# Side-chain swaps in an antibody Fv against ribosomal protein bL21

The target is bacterial large ribosomal subunit protein bL21: MYAVVETGGKQYRVQEGDVIQVEKLAVNEGEVVSLDVIALGKDGKVFVGEELANVKVNAKVVSHGKGKKVIVFKYKPKKDYRRKQGHRQPYTELVIETVEG

The starting Fv, numbered sequentially along each chain: VH: QVQLQQSGPRLVRPSQTLSLTCAISGDFIDLAGTASSWIRQSPSRGLEWLGRTTSNGEWTNDYAVSVKSRITVNPDTSRNQFTLQLNSVTPEDTALYYCARARLYYKESVRLRSFYWGQGTLVTVSS VL: QSALTQPASVSGSPGQSITISCTGTSSDIGDNDDVNWYQQHPDKAPKVLLYEVSKRPSGVSSRFSGSKSGNTASLTISGLQAEDQADYHCSSETDDDEWVFGGGTKLTVL

Computed backbone of the complex, before any changes:
Amino acid sequence: MYAVVETGGKQYRVQEGDVIQVEKLAVNEGEVVSLDVIALGKDGKVFVGEELANVKVNAKVVSHGKGKKVIVFKYKPKKDYRRKQGHRQPYTELVIETVEG
Amino acid sequence: QVQLQQSGPRLVRPSQTLSLTCAISGDFIDLAGTASSWIRQSPSRGLEWLGRTTSNGEWTNDYAVSVKSRITVNPDTSRNQFTLQLNSVTPEDTALYYCARARLYYKESVRLRSFYWGQGTLVTVSS
Amino acid sequence: QSALTQPASVSGSPGQSITISCTGTSSDIGDNDDVNWYQQHPDKAPKVLLYEVSKRPSGVSSRFSGSKSGNTASLTISGLQAEDQADYHCSSETDDDEWVFGGGTKLTVL
């Protein structure tokens, strides 16, 4: 069983226990959030629209950061790119605790 | 259970493009928090990571500097597979090629990883 | 040459403990926790024994342990068994998003 969730204008296919990095959420570490569900895959079938009325995806906020590396971009060719200052976007790391459907 | 099945030619001529496919069963290639990689092994260079594609709301690719100008790794969500294309091969590209996946997950509040490997494909580059 | 330095070979008798080293730079090993260890039997794909220095994937025996001190990571195999005879590799993910490997270590069980 998997869900497709949407946050920050991006879509994530997830299962329980998965770790994803999303656009930063205004939620404290350790708190649980409900994610917007756009599809559920269960028993070889895909459910969408009003079929999702009882589907819930809850995630726990693990941490907040910037990019894959929190480093100020300076004039380094490849390395600082992990540190792309000015385009290193704040993110929230979530763990998918439950997928209910 | 997750399985990776490799396919592709075993003999490629110099200057041609080496193309390999890794088909995934028991898992979705676009599952968030997963990385799909190509790694090769030769007697002279040992294990050598070539590149990867990572799914996390979008696709991100990273390539080894040694092959960056010649390599492409492409995911294909409709076929649930990913490919290696290595252009302009020479005999020094002769190696045993592996595909591999790593999945990040939590269990009992512990951050863990699972690893999966294809069976390997020996590719010879010669005239 | 490999970016990470491993001994070419090590040996031990059944029941002993052995340690295989993997030495790199501070960016490869010292300040970097993305260090993995792999076991490879002849004609088989590598198998991940340890990741992030010391974490074991599901199904890997607790006889395999890892540590890091300075610029050297270490794999320790306790209670050595005949089936531990294999090649062992280390790797790390550099600041350039590259994975680099050691040259490998052949373990012989006497």

Every structure and binding outcome here is a computed prediction, with no measurement behind it.

## Heavy A32D

Heavy A32, in CDR-H1, rests against target Y12 and shares a backbone hydrogen bond with target R13. Honestly, the A32D variant looks like a large step backward in predicted binding. No reliable binding mode emerges, perhaps because a charged group is costly to bury beside paired backbones. The starting design remains the template.

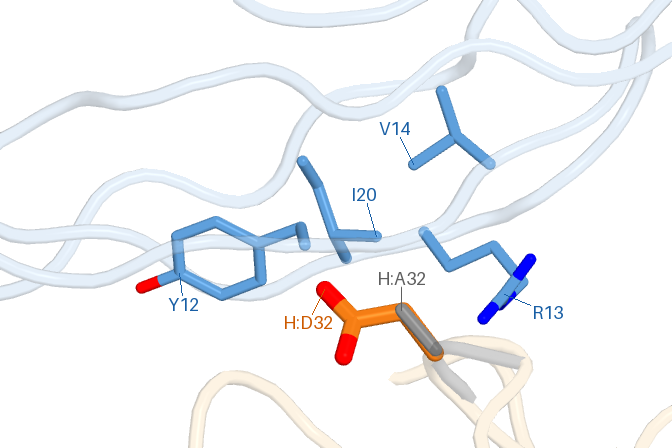
Heavy A32D is overlaid on the template's pose, with the old side chain gray, the new one orange and target Y12, R13, V14 and I20 blue. Only one of the repeated predictions is pictured each time, with dashes for its possible hydrogen bonds; some don't hold up in repeat predictions, and the text doesn't count them.

## Heavy G57T

Heavy G57, in CDR-H2, grazes target K10, Q11 and Y12. Should G57T be made, recognition of the target is predicted to deteriorate sharply. The variant cannot be placed with confidence, and threonine may need room that glycine does not.

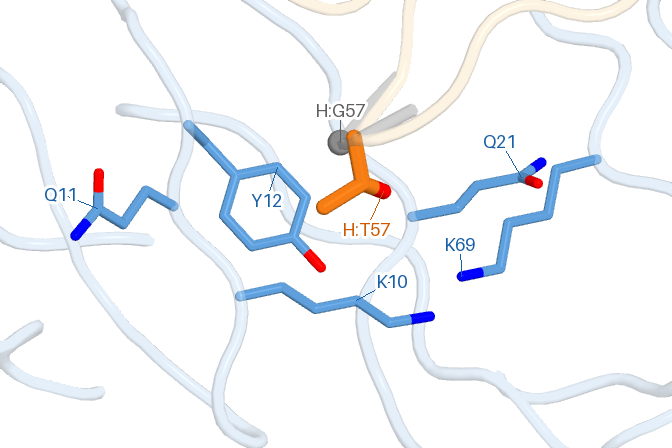
Heavy G57T is shown with target K10, Q11, Y12, Q21 and K69.

## Heavy G33P/R111S

Heavy G33 in CDR-H1 brushes target V19, while heavy R111 in CDR-H3 forms a salt bridge with target E93. So, G33P/R111S versus the template: the variant is expected to bind far more weakly. Its placement is uncertain. Proline could distort the loop and serine gives up a charge pair, so either may be responsible.

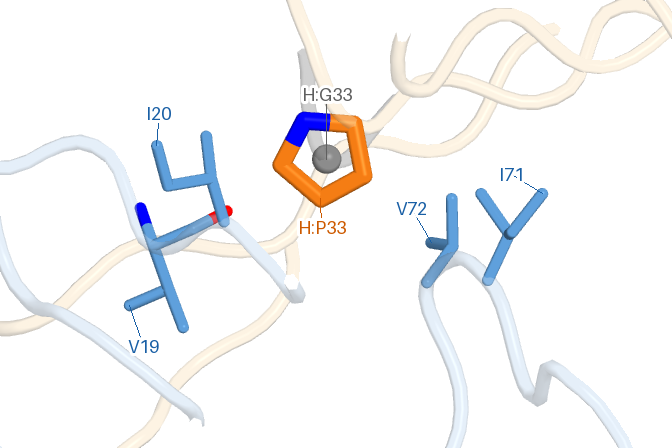
Heavy G33P is shown with target V19, I20, I71 and V72.

## Heavy D30K with light D95L/D97T

Heavy D30 lies against target R13 and pairs with its charge. In CDR-L3, light D95 makes a backbone hydrogen bond to target K69, and light D97 has no stable partner. In silico, the variant's affinity falls far below the template's. No convincing complex forms. Lysine facing arginine suggests repulsion, though that swap is not tested alone.

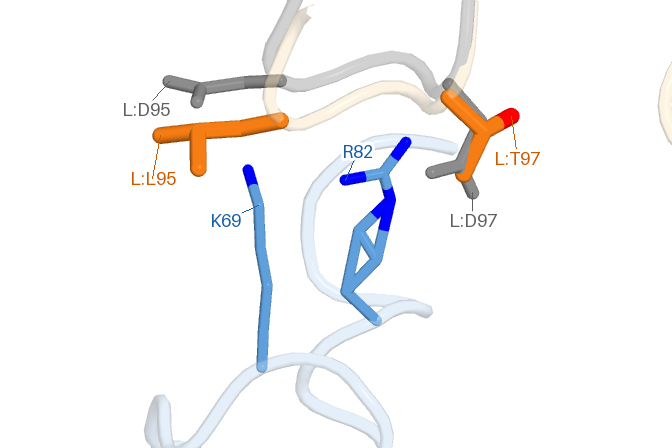
Light D95L/D97T is overlaid on the template's pose with target K69 and R82.

## Heavy F28Q

Heavy F28, in CDR-H1, sets its ring against target Y2 and R13. F28Q looks like a step backward in modelled binding. The pose becomes uncertain, probably because a flexible amide is a poor substitute for a flat ring beside tyrosine and arginine.

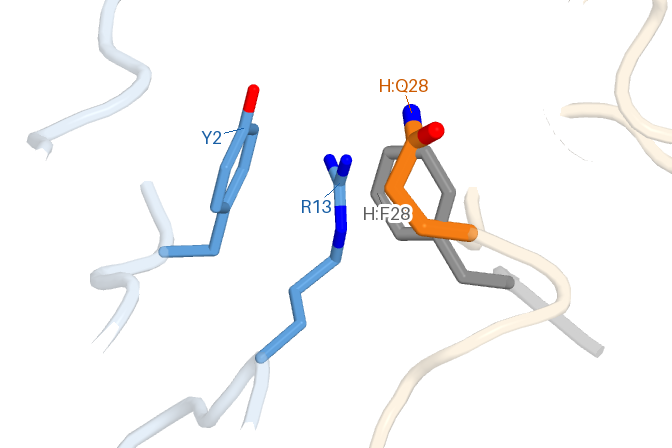
Heavy F28Q is shown with target Y2 and R13.

## Heavy F28W

The template still has heavy F28 against target Y2 and R13. Should F28W be made, recognition is expected to continue about unaltered. Tryptophan keeps both partners and also reaches target Q15. A larger ring seems to fit without clear benefit, so phenylalanine stays.

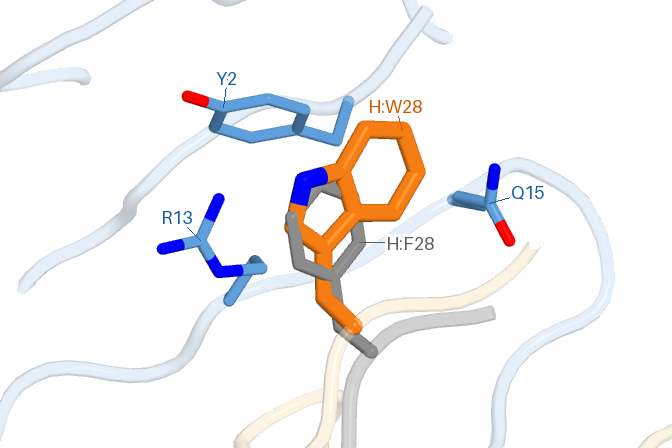
Heavy F28W is shown with target Y2, R13 and Q15.

## Heavy F28L

Leucine now replaces the heavy F28 ring that meets target Y2 and R13. So, F28L versus the template: the variant is predicted to bind more weakly. It finds no dependable pose. Together, the swaps here suggest that this spot needs an aromatic face, and that hydrophobicity alone is insufficient.

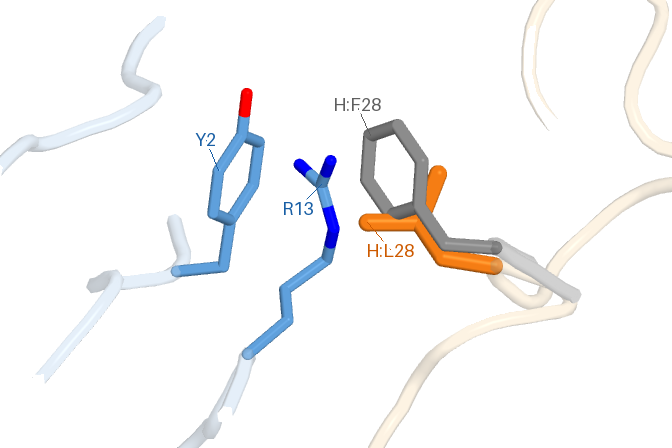
Heavy F28L is shown with target Y2 and R13.

## Light D28N

Light D28, in CDR-L1, has no lasting contact with the target. In silico, the D28N variant's affinity is on par with the template's. Asparagine finds no partner either, so this charge appears to matter little. The swap is not kept.

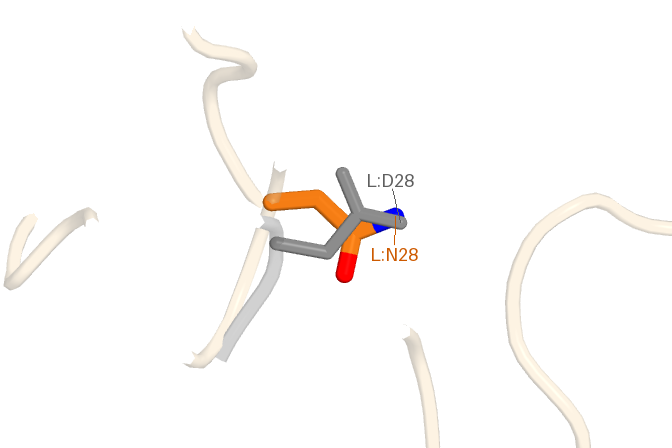
Light D28N is shown with the template overlaid on the new pose and no target residue close enough to draw.

## Heavy G57L with light D96A/D97W

Heavy G57 skims target K10, Q11 and Y12, light D96 just reaches target Y81, and light D97 lacks a regular partner. Honestly, this variant looks like a step backward in the prediction. Its binding mode is unresolved. The earlier threonine result hints that heavy position 57 prefers glycine, but the light swaps may contribute.

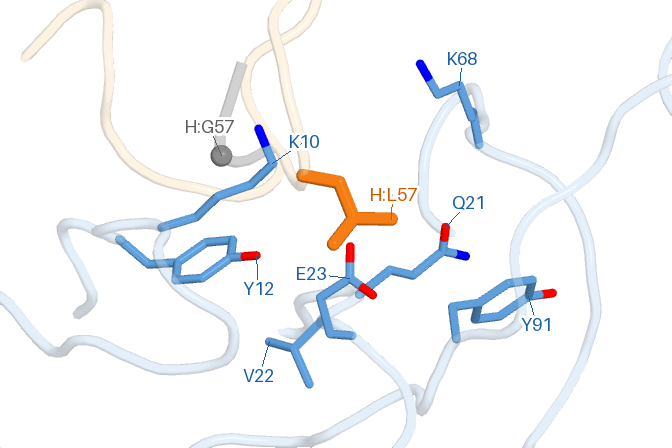
Heavy G57L is shown with target residues including K10, Y12 and Q21.

## Light D95W/D96R

Light D95 has its backbone hydrogen bond to target K69, and light D96 grazes target Y81. Should D95W/D96R be made, predicted recognition stays much the same.

Light W95 lies against target D80 and K84, while light R96 holds no steady contact. Elsewhere, heavy L104 meets target V72 and light D97 forms a salt bridge with target K74. Gains and losses may cancel, and the template is unchanged.

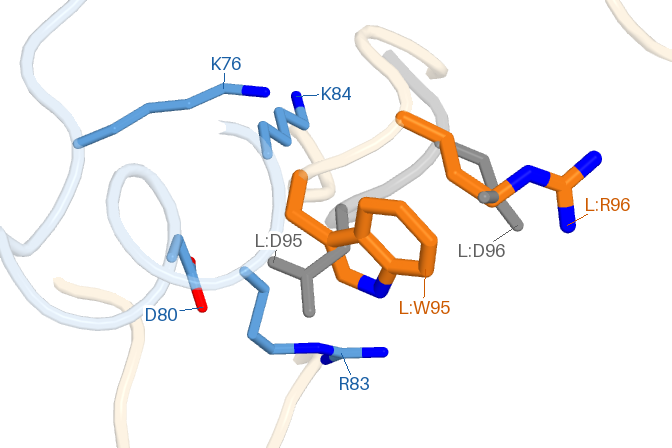
Light D95W/D96R is shown with target K76, D80, R83 and K84, with the template overlaid on the new pose.

## Heavy W59F

Heavy W59, in CDR-H2, makes no persistent target contact. So, W59F versus the template: the variant is predicted to bind tighter, and becomes the new template.

Phenylalanine does not engage the target either, but the Fv shifts. Heavy Y106 gains a hydrogen bond to target E93, and heavy R103 loses one to target Q15. The benefit seems indirect, with the smaller ring perhaps letting the loops settle differently.

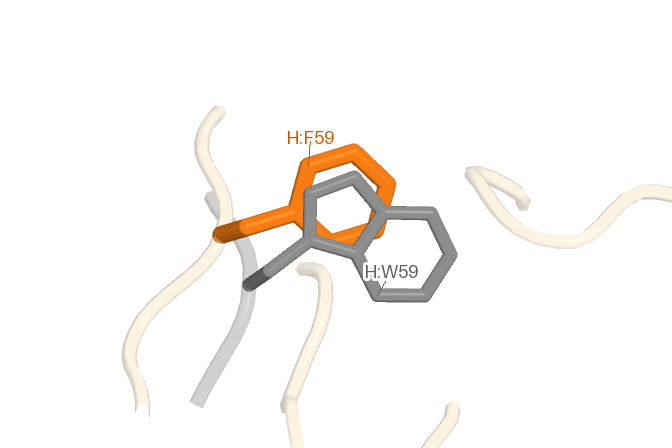
Heavy W59F is shown with no target residue close enough to draw.

## Heavy S36Y/R103K/E108G

Heavy R103, in CDR-H3, forms a salt bridge with target D18. Heavy S36 in CDR-H1 and E108 in CDR-H3 have no stable target partners. In silico, the variant's affinity improves over the template's, and all three swaps carry forward.

Heavy K103 preserves the salt bridge, and the other two positions remain unengaged. The pose moves, bringing heavy A35, R52 and A102 against target F73. Covering that hydrophobic loop residue plausibly helps, though no single swap can take the credit.

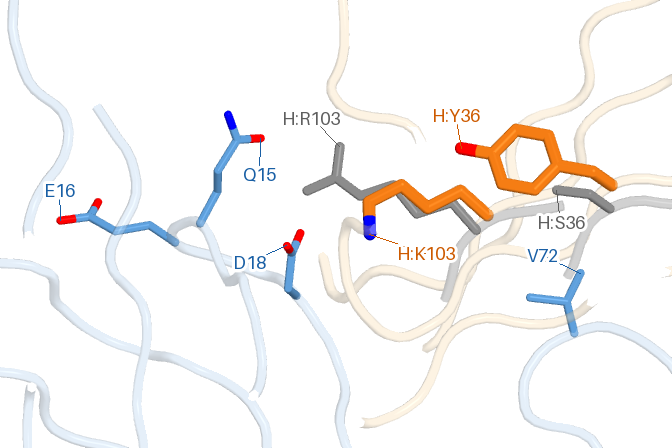
Heavy S36Y/R103K is shown with target Q15, E16, D18 and V72.

## Heavy Y105F/S109N

In CDR-H3, heavy Y105 lightly touches target G17 and V19, and heavy S109 has no regular contact. Y105F/S109N looks like an improvement in predicted binding, and becomes the template.

Heavy F105 keeps the same faint contacts, while heavy N109 hydrogen-bonds to target K60. The Fv shifts, and light D34 loses its packing against target K74. Asparagine's longer reach may explain the gain, although removing the tyrosine hydroxyl could also matter.

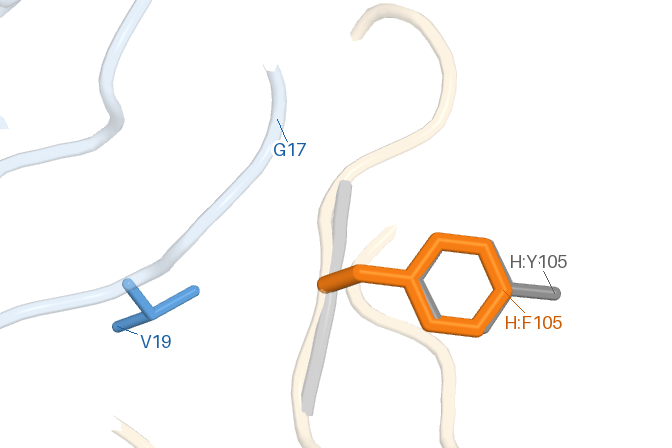
Heavy Y105F is shown with target G17 and V19.

## Light S27Q/D31E/E52I

Light S27 and D31 in CDR-L1 and light E52 in CDR-L2 all lack steady target contacts. Should these swaps be made, recognition is expected to deteriorate, so the template stands. In a shifted pose, light Q27 brushes target K79 and heavy L104 meets target V72, while the other two swapped residues stay unengaged. These contacts do not explain the decline.

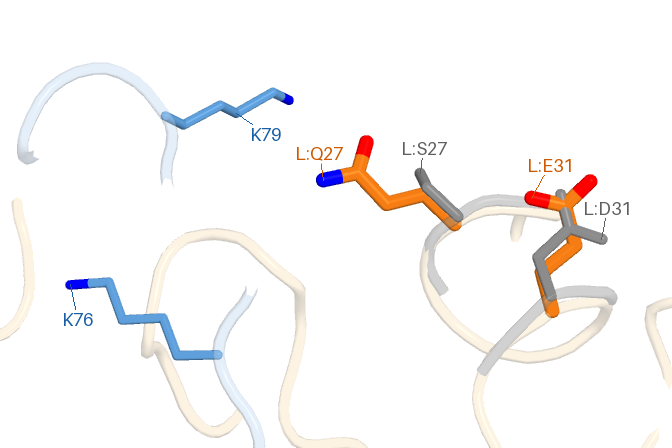
Light S27Q/D31E is shown with target K76 and K79.

## Heavy N56F with light E98W

Heavy N56, in CDR-H2, rests on target Q21 and hydrogen-bonds to its backbone. Light E98, in CDR-L3, has no stable partner. So, this variant versus the template: it is predicted to bind far more weakly, and is dropped.

Heavy F56 contacts target I20, Q21 and K69, and light W98 meets target K76. As the Fv moves, light D34 and E93 engage target K74, but heavy Y106 loses target V62 and its hydrogen bond to target E93. The bulky rings may win their contacts at the expense of more valuable ones.

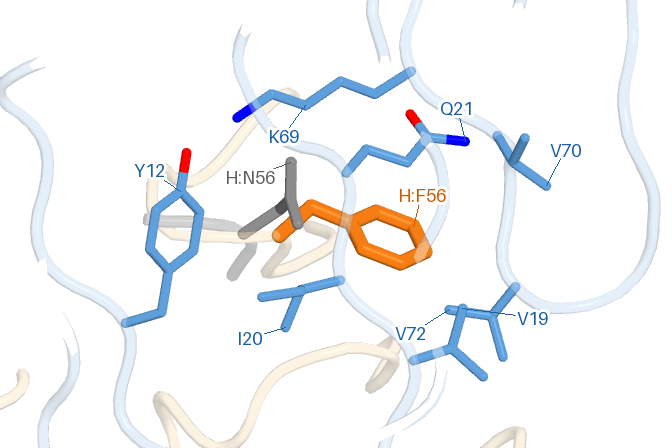
Heavy N56F is shown with target residues including I20, Q21 and K69.

## Heavy N109P/R113G with light E52R

Heavy N109 hydrogen-bonds to target K60, heavy R113 grazes target F73, and light E52 has no lasting contact. In silico, the variant's affinity declines steeply, leaving the template in place. No trustworthy pose remains. Proline cannot make asparagine's side-chain hydrogen bond and, together with glycine, may reshape CDR-H3, but the three effects cannot be separated.

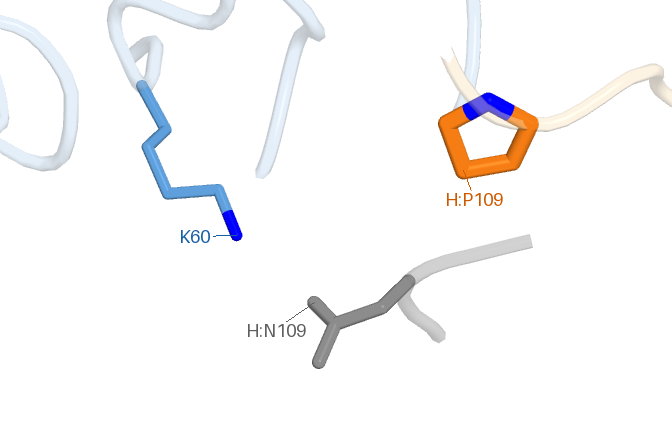
Heavy N109P is overlaid on the template's pose with target K60.

## What bL21 wants from a binder

The best design carries heavy S36Y/W59F/R103K/Y105F/E108G/S109N. It is predicted to bind far better than the start, and its interface is modelled with moderate confidence.

Its sequence: VH: QVQLQQSGPRLVRPSQTLSLTCAISGDFIDLAGTAYSWIRQSPSRGLEWLGRTTSNGEFTNDYAVSVKSRITVNPDTSRNQFTLQLNSVTPEDTALYYCARAKLFYKGNVRLRSFYWGQGTLVTVSS VL: QSALTQPASVSGSPGQSITISCTGTSSDIGDNDDVNWYQQHPDKAPKVLLYEVSKRPSGVSSRFSGSKSGNTASLTISGLQAEDQADYHCSSETDDDEWVFGGGTKLTVL

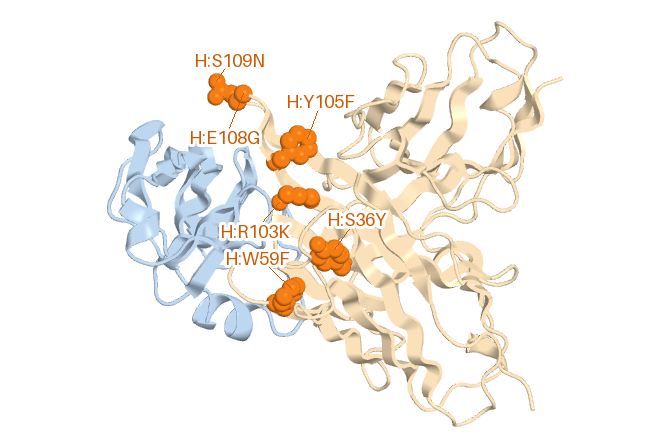
The final complex is shown with the target pale blue, the binder pale orange and the side chains that differ from the start as orange spheres.

The predictions favor an interface carried by the heavy chain, largely on the target's strands. Around target R13, they favor an aromatic ring at heavy 28, an acid at heavy 30 and a small, uncharged residue at heavy 32. In CDR-H2, they favor keeping polar heavy N56 against target Q21 and glycine at heavy 57, with phenylalanine over tryptophan at heavy 59. Heavy L31 packs against target R13 and Q15, and heavy E58 pairs with target K10, though neither is varied.

In CDR-H3, heavy L104 and Y106, also never swapped, cover a hydrophobic surface that includes target V19, V62 and V95. Around them, the favored design has basic heavy K103 and R111 facing target D18 and E93, and the amide of heavy N109 facing target K60. Evidence for these three, as for heavy 30 and 56, comes only from combined swaps.

The predictions argue against a negative charge at heavy 32, loss of the ring at heavy 28 and added bulk at heavy 57. More tentatively, they disfavor broken charge pairs, prolines in contacting loops and large rings that gain contacts while loosening those of heavy Y106.